Client: How does an antibody grip a site where exposed strands mix greasy side chains with charges of both signs? The target is the gamma-butyrobetaine hydroxylase-like N-terminal domain-containing protein of an Acidobacteriota bacterium, and the binder is an antibody Fv.

Target sequence: MKPARIEIFPSGELGIVWEDGHESFYPGKDLRCQCRCALCVDEATGRKILDDARVPGDVRPARADPVGNYGINIAFSDGHSTGIYANRWLREHCPCGGPH

Starting Fv: VH: EVQLVESGGGLVQPGGSLRLSCAASGFTIDRDLMHWVRQAPGKGLEWVASIFLRTGFTSYADSVKGRFTISADTSKNTAYLQMNSLRAEDTAVYYCARDLTVTTGDGVTLYGVGLDYWGQGTLVTVSS VL: DIQMTQSPSSLSASVGDRVTITCRASQSISDYLAWYQQKPGKAPKLLIYSASSLQSGVPSRFSGSRSGTDFTLTISSLQPEDFATYYCQQLYRLPYTFGQGTKVEIK

Predicted structure:
Amino acid sequence: MKPARIEIFPSGELGIVWEDGHESFYPGKDLRCQCRCALCVDEATGRKILDDARVPGDVRPARADPVGNYGINIAFSDGHSTGIYANRWLREHCPCGGPH
Amino acid sequence: EVQLVESGGGLVQPGGSLRLSCAASGFTIDRDLMHWVRQAPGKGLEWVASIFLRTGFTSYADSVKGRFTISADTSKNTAYLQMNSLRAEDTAVYYCARDLTVTTGDGVTLYGVGLDYWGQGTLVTVSS
Amino acid sequence: DIQMTQSPSSLSASVGDRVTITCRASQSISDYLAWYQQKPGKAPKLLIYSASSLQSGVPSRFSGSRSGTDFTLTISSLQPEDFATYYCQQLYRLPYTFGQGTKVEIK
């Protein structure tokens, strides 16, 4: 499933409107704390490096850039911009609990 | 094309209530971020409240939190500001405004970038 | 709260002058800054959004720029219809604060 539209809300969510019309709204801190880039996760061991307690509670997406046809690079208000979130991962981790 | 028309202002005593309406045309309020902004006589602009129906988001300035409620009726394409426990310092012209939505070439949509349409304003006077 | 400090509070200028108004944010707001023009008895009008993007229908003599947390509105050649009060607003974080305004008066 691919995003039809990516949205950055002033209320601190990243929004995705999917091709099937489903809408997903990701709280910024939840998304930031789940970053899997090399600064947040040790590539060799898979261990989480990022300390969630150090992420500001009001962290938000500030920019989003599609990467190929498979993911989204998200820049956050804490200065972190190296995470790429796969489209499949985002769909699977939709927090909305919508009509399933 | 896009229009916003406020109504419901008037003279009210301290402790009283008023409900302001913002009738929208040329767009649907269920897809855009909407704001109330007020301006006391001879003073600057003060953000009051916002509503974004798509996420159920509402927000308020501290000066009105607990007293004012922003809402909308999508069947009437109208936003509302319920103002309770009014005080003299709430005396102002109240504007409703739409926030501009911008979509980049990469298909990324930004909300909350500027208030591109404003109503004419409605005066609320709170005095004994 | 993010405070928006405008300078100057007022200025006098002649038709044809280059006018510069500055707005400083108390912390980073990225490009989430708008500029408005307001004439007496009228609603504000959006001039610039996203710090530097010109709103449709606004004359090209208006421009906006950003340097860190300092934002500038420039009117390259002041016209009679530009005498007004100008406000900046940040839309980065709640509450969405305005600057105190800059009144531009005819000399």
């Amino acid at each position: 499933m691919k995003p039809a539209r990516i949205e950055i809300f002033p209320s601190g969510e990243l929004g995705i409107v999917w091709e099937d019309g489903h809408e997903s709204f990701y709280p910024g801190k939840d998304l930031r704390c789940q970053c899997r880039c090399a600064l947040c996760v040790d590539e060799a061991t898979g261990r989480k490096i990022l300390d969630d307690a150090r992420v500001p509670g009001d962290v938000r997406p500030a920019r989003a850039d599609p990467v190929g046809n498979y993911g989204i690079n998200i820049a956050f208000s804490d200065g972190h911009s190296t995470g790429i979130y796969a489209n499949r991962w985002l769909r699977e981790h939709c927090p909305c609990g919508g009509p399933h | 094309e896009v229009q916003l028309v406020e109504s419901g202002g008037g003279l009210v005593q301290p402790g009283g209530s008023l409900r302001l309406s913002c009738a929208a045309s040329g767009f649907t309020i269920d897809r855009d971020l909407m704001h109330w902004v007020r301006q006391a006589p001879g003073k600057g602009l003060e953000w009051v409240a916002s509503i974004f129906l798509r996420t159920g988001f509402t927000s308020y300035a501290d000066s009105v939190k607990g007293r004012f409620t922003i809402s909308a009726d999508t069947s009437k394409n109208t936003a509302y500001l319920q103002m309770n426990s009014l005080r003299a310092e709430d005396t102002a012209v109240y504007y409703c405004a739409r926030d501009l939505t911008v979509t980049t070439g990469d298909g990324v949509t930004l909300y909350g970038v500027g208030l591109d349409y404003w109503g004419q304003g409605t005066l609320v006077t709170v005095s004994s | 709260d993010i405070q928006m400090t405008q300078s100057p509070s007022s200025l006098s200028a002649s038709v044809g002058d280059r006018v510069t108004i500055t707005c400083r944010a108390s912390q980073s707001i990225s490009d989430y800054l708008a500029w408005y023009q307001q004439k007496p008895g009228k609603a504000p009008k959006l001039l610039i959004y996203s710090a530097s993007s010109l709103q449709s229908g606004v004359p090209s003599r208006f421009s906006g720029s950003r340097s860190g947390t300092d934002f500038t509105l420039t009117i390259s050649s002041l016209q009679p219809e530009d005498f007004a009060t100008y406000y900046c607003q940040q839309l980065y974080r709640l509450p969405y604060t305005f600057g105190q305004g800059t009144k531009v008066e005819i000399k």

Consultant: It has to cover the nonpolar groups while giving any polar group it buries a new partner. All structures and outcomes here are computational predictions, likely but not verified by measurement.

HC and LC mark the binder's heavy and light chains, numbered sequentially along each chain, and unmarked residues are the target's. Each variant is compared with the parent sequence, the best design up to that point.

Client: What happens with HC T109I + LC Y96I?

Consultant: It ranks far worse, and the model cannot place it reliably. In the parent sequence, HC T109 in CDR-H3 rests against R5 and hydrogen-bonds, backbone to backbone, with I6 and I8. LC Y96 in CDR-L3 only grazes P10. This pair alone cannot show which replacement does the harm.

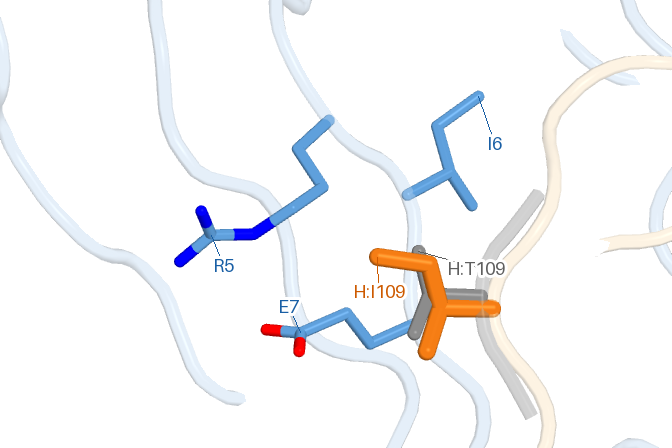
HC T109I beside R5, I6 and E7, with the old side chain gray, the new one orange and target residues blue. In every panel, a dashed line is a polar contact in that particular model; the text goes by what most predictions agree on, which may be fewer bonds.

Client: And LC Y32V, in CDR-L1?

Consultant: Predicted affinity falls sharply, with no dependable pose. The tyrosine hydrogen-bonds to R60 in a target loop. Valine is much shorter and has no polar group, so it presumably cannot keep that link.

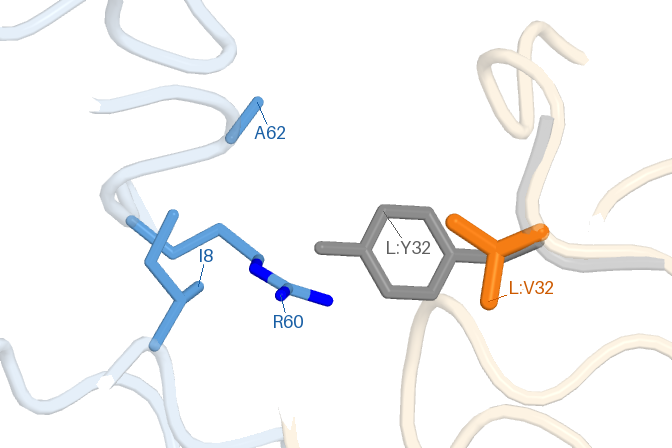
LC Y32V laid onto the parent sequence's pose, with I8, R60 and A62.

Client: What about LC Y96A?

Consultant: That ranks worse. The faint touch on P10 disappears, and so do the contact of HC T55 with F9 and the bond from LC Y32 to R60. Such distant losses suggest that the large ring helps position the binding loops.

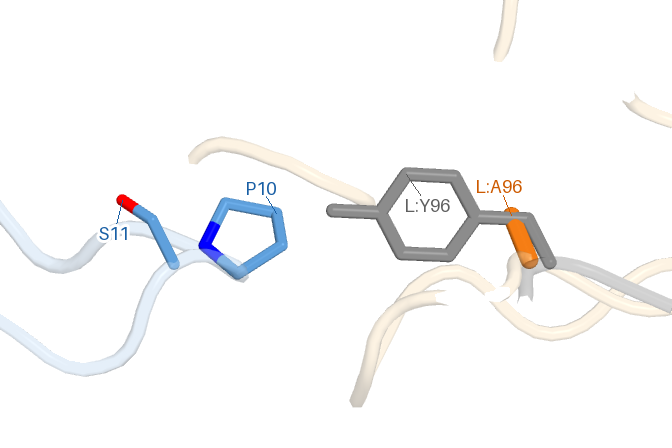
LC Y96A near P10 and S11.

Client: How does HC Y111V + LC Y32F fare?

Consultant: Far worse in rank, and its placement is uncertain. HC Y111 in CDR-H3 normally lies over E7, F9 and P10, hydrogen-bonds to E7 and pairs its backbone with I8. Valine would cover less, while phenylalanine at LC 32 lacks the hydroxyl for R60. Either could matter.

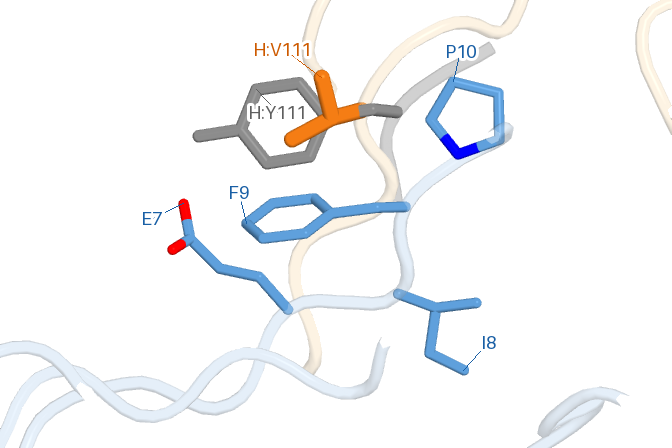
HC Y111V with E7, I8, F9 and P10.

Client: What does HC L33Y do in CDR-H1?

Consultant: The ranking stays about level, and the parent sequence is kept. Leucine and tyrosine both sit against P10, so the larger ring seems to fit without adding anything useful.

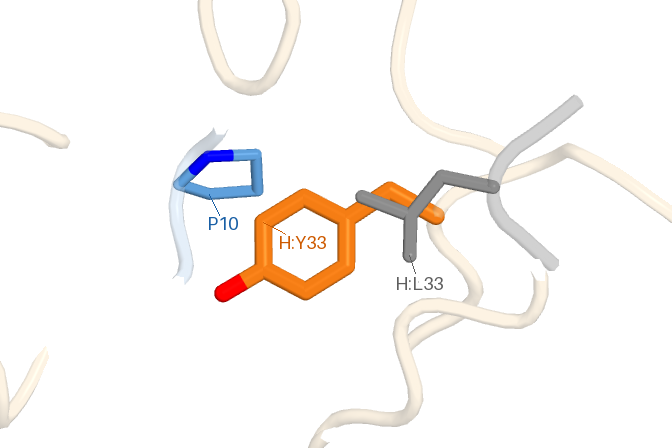
HC L33Y next to P10.

Client: And LC R93Y, in CDR-L3?

Consultant: Predicted affinity falls. Arginine forms a salt bridge with D58 and a hydrogen bond to S77. Tyrosine keeps a bond to S77 and lies against D58, R60 and S77, but offers the aspartate no opposite charge. HC D106 also leaves P66, and LC Y32 loses its bond to R60. The added packing apparently cannot repay these losses.

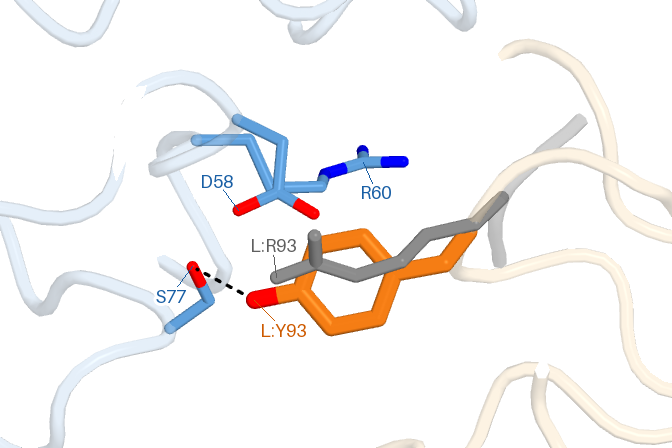
LC R93Y among D58, R60 and S77.

Client: What comes of HC V108I + LC Y32F?

Consultant: This variant ranks far worse and finds no trustworthy pose. HC V108 in CDR-H3 nestles among I6, I8 and A64. Isoleucine might crowd that spot, but the LC 32 hydroxyl is removed too, so isoleucine cannot be judged separately.

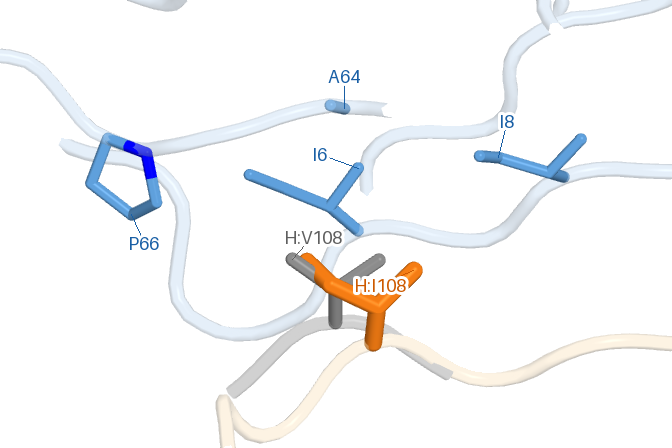
HC V108I with I6, I8, A64 and P66.

Client: How about HC G112F?

Consultant: A steep fall in predicted affinity, with the complex left undefined. This CDR-H3 glycine has no lasting contact with the target, so lost contacts don't explain it. The loop may need glycine's flexibility or lack room for a ring.

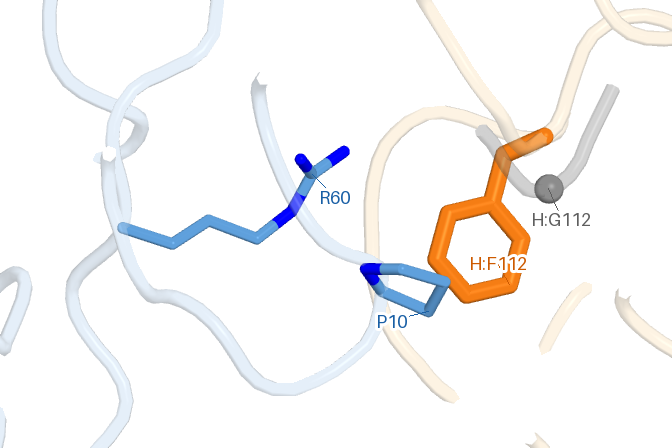
HC G112F near P10 and R60.

Client: And HC F57I + HC Y111D?

Consultant: It ranks far worse, without a credible binding pose. HC F57 in CDR-H2 normally leans on S11. Aspartate at HC 111 would remove the ring covering F9 and P10 and bring negative charge near E7. That is a plausible cause, though neither replacement is isolated.

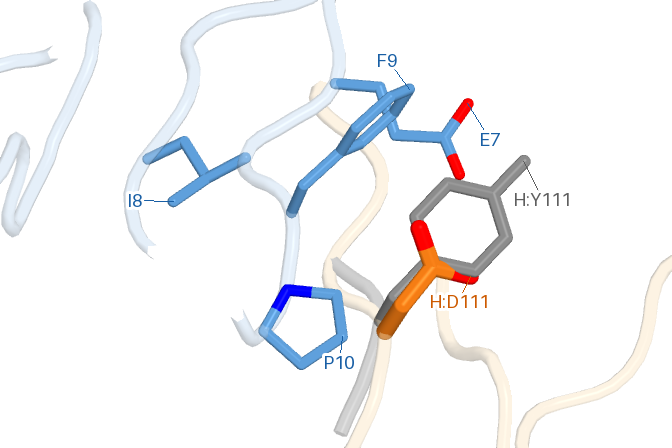
HC Y111D with E7, I8, F9 and P10.

Client: What is the effect of HC V108T?

Consultant: Predicted affinity falls. Threonine still touches I6 and I8, but trades valine's packing on A64 for a hydrogen bond to its backbone. HC R54 gains contact with F25, while HC D106 loses P66. The two side chains are similar in shape, so this spot seems to prefer a methyl to a hydroxyl, even one with a partner.

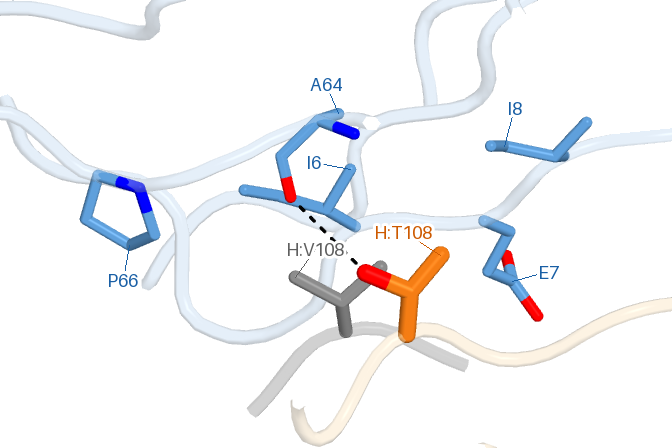
HC V108T with I6, E7, I8, A64 and P66.

Client: What about HC F52D, in CDR-H2?

Consultant: The design ranks far worse, and no reliable pose emerges. The phenylalanine lies against F9. Aspartate would replace that ring contact with a charge on a nonpolar surface, close to the acidic E13, which is probably a poor match.

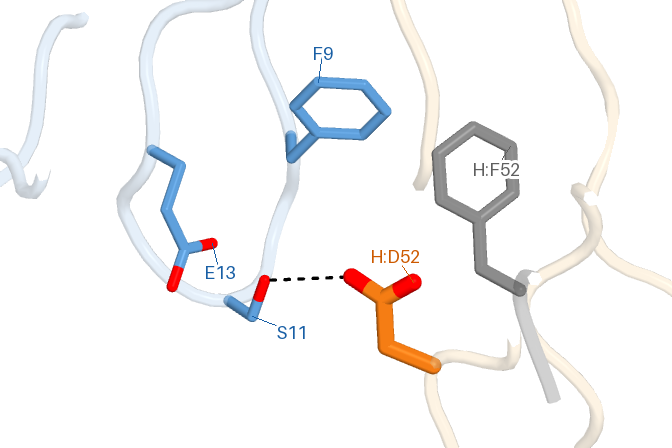
HC F52D with F9, S11 and E13.

Client: And HC F52Y?

Consultant: Predicted affinity falls steeply here as well. The ring still meets F9, though HC T55 no longer does. The contacts hardly account for so large a drop, but the site may have no room or partner for the hydroxyl.

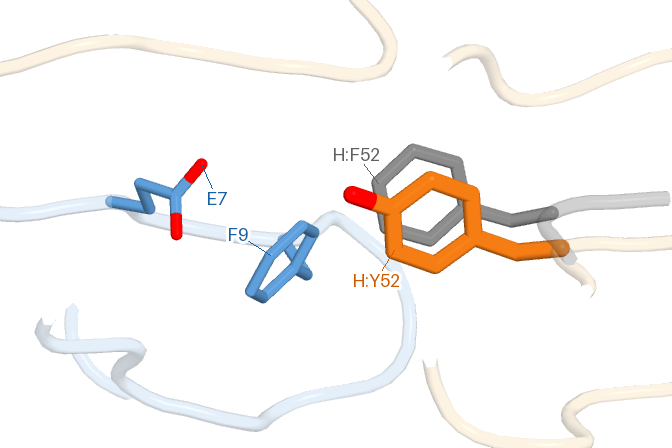
HC F52Y beside E7 and F9.

Client: What does LC Y32F do alone?

Consultant: It ranks far worse and cannot be placed with confidence. Only the hydroxyl is removed, which points to the hydrogen bond with R60 as important. This replacement could be enough to explain both paired variants that contain it, so they say little about HC Y111V or HC V108I.

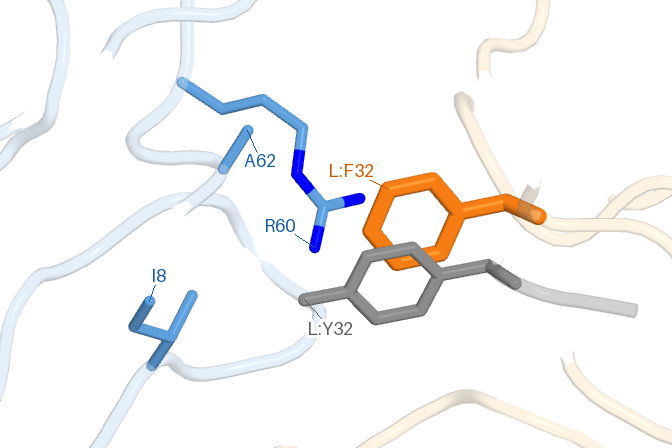
LC Y32F with I8, R60 and A62.

Client: And HC T109I alone?

Consultant: Predicted affinity rises, and this becomes the parent sequence. Isoleucine keeps the backbone bonds to I6 and I8 and the contact with R5, and also reaches E7. Like threonine, it is beta-branched and suits an extended strand, but it probably covers the carbon stems of those charged residues better. The earlier paired loss therefore seems due to LC Y96I, alone or in combination.

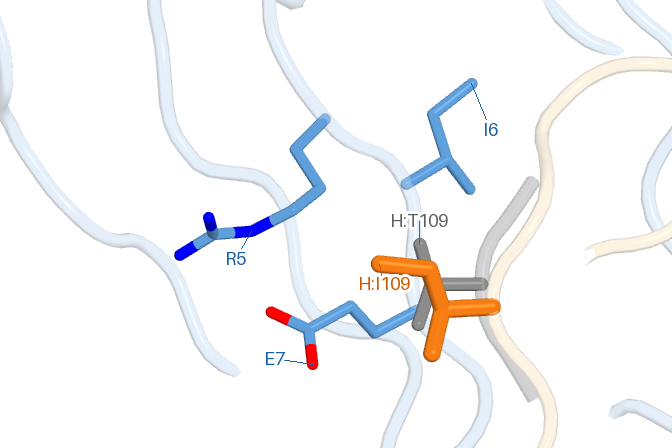
HC T109I with R5, I6 and E7.

Client: What happens with HC T55R, in CDR-H2?

Consultant: It ranks better and is carried forward. In the current parent sequence, threonine touches F9 and hydrogen-bonds to S11. Arginine gives up that bond, lies along F9 and F25, and forms a salt bridge with E13. A long side chain with a positive tip seems well suited to an aromatic patch bordered by an acid.

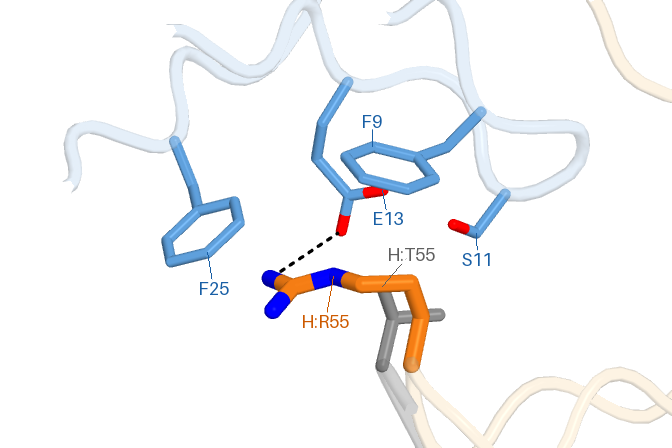
HC T55R with F9, S11, E13 and F25.

Client: How does HC F57E + HC L110I fare?

Consultant: Predicted affinity rises, and both replacements join the parent sequence. HC 57 gives up its contacts with P10 and S11 and puts a negative charge near E13, which looks unfavorable. HC 110 in CDR-H3 touches I8 as either leucine or isoleucine.

Elsewhere, HC R54 gains a salt bridge to E23, HC Y111 a backbone bond to I8, and LC Q27 a hydrogen bond to D58. Meanwhile HC I109 slips off E7, and LC Y32 loses its packing and hydrogen bond with A62. Isoleucine may favor the strand pairing, but the contacts give no clear explanation, and neither replacement can be credited alone.

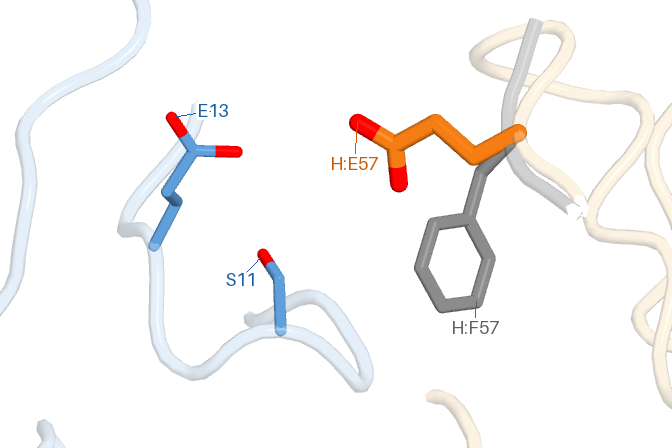
HC F57E near S11 and E13, with the previous binder laid onto the new pose.

Client: And LC L91Y, in CDR-L3?

Consultant: Predicted affinity is essentially unchanged, so leucine stays. Either side chain only brushes R60. HC R54 comes near the like-charged R5, and LC Q27 loses its bond to D58, with little net effect.

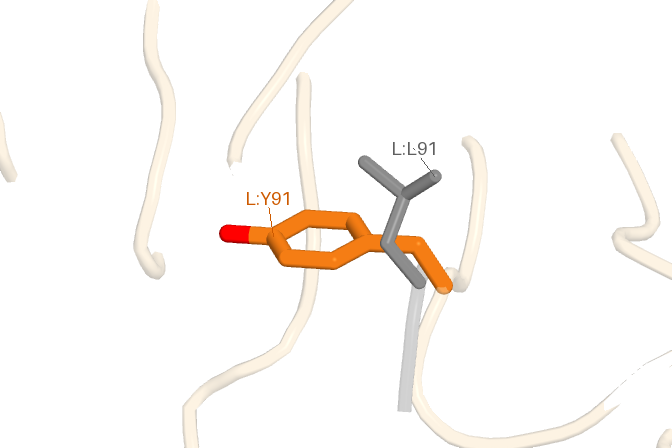
LC L91Y, with no target residue close enough to be drawn.

Client: Which design comes out best overall?

Consultant: The one carrying HC T55R + HC F57E + HC T109I + HC L110I. It ranks far better than the start, and its interface is modelled with confidence.

Final Fv: VH: EVQLVESGGGLVQPGGSLRLSCAASGFTIDRDLMHWVRQAPGKGLEWVASIFLRRGETSYADSVKGRFTISADTSKNTAYLQMNSLRAEDTAVYYCARDLTVTTGDGVIIYGVGLDYWGQGTLVTVSS VL: DIQMTQSPSSLSASVGDRVTITCRASQSISDYLAWYQQKPGKAPKLLIYSASSLQSGVPSRFSGSRSGTDFTLTISSLQPEDFATYYCQQLYRLPYTFGQGTKVEIK

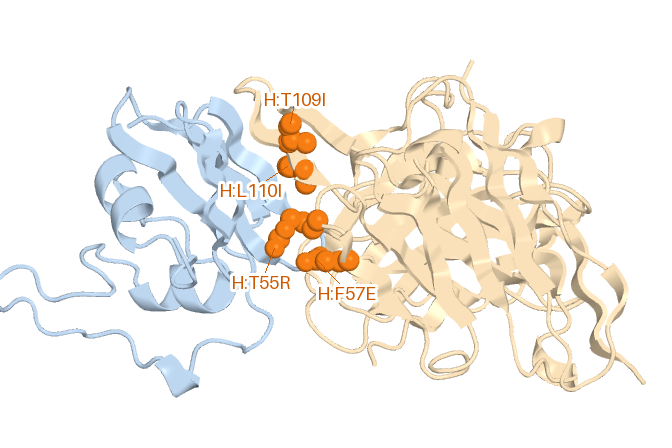
The whole final complex, with the target pale blue, the binder pale orange and side chains that differ from the start as orange spheres.

Client: So what does this target want from a binder?

Consultant: The predictions favor a CDR-H3 that pairs its backbone with I6 and I8, through HC 109 and HC 111. They prefer nonpolar valine at HC 108 and isoleucine at HC 109. The best design also keeps tyrosine at HC 111 over E7, F9 and P10, though that position is never varied alone.

Around F9, they favor phenylalanine at HC 52 and arginine at HC 55 reaching E13, while HC R54 pairs with E7 and E23. On the light chain, they favor tyrosine at LC 32 for R60, arginine at LC 93 for D58, and tyrosine retained at LC 96.

Tyrosine at HC 33 or LC 91 brings no predicted gain. The changes to avoid are added polarity at HC 52 or HC 108, bulk in place of HC G112, a smaller side chain at LC 96, and loss of the LC 32 hydroxyl or the LC 93 positive charge.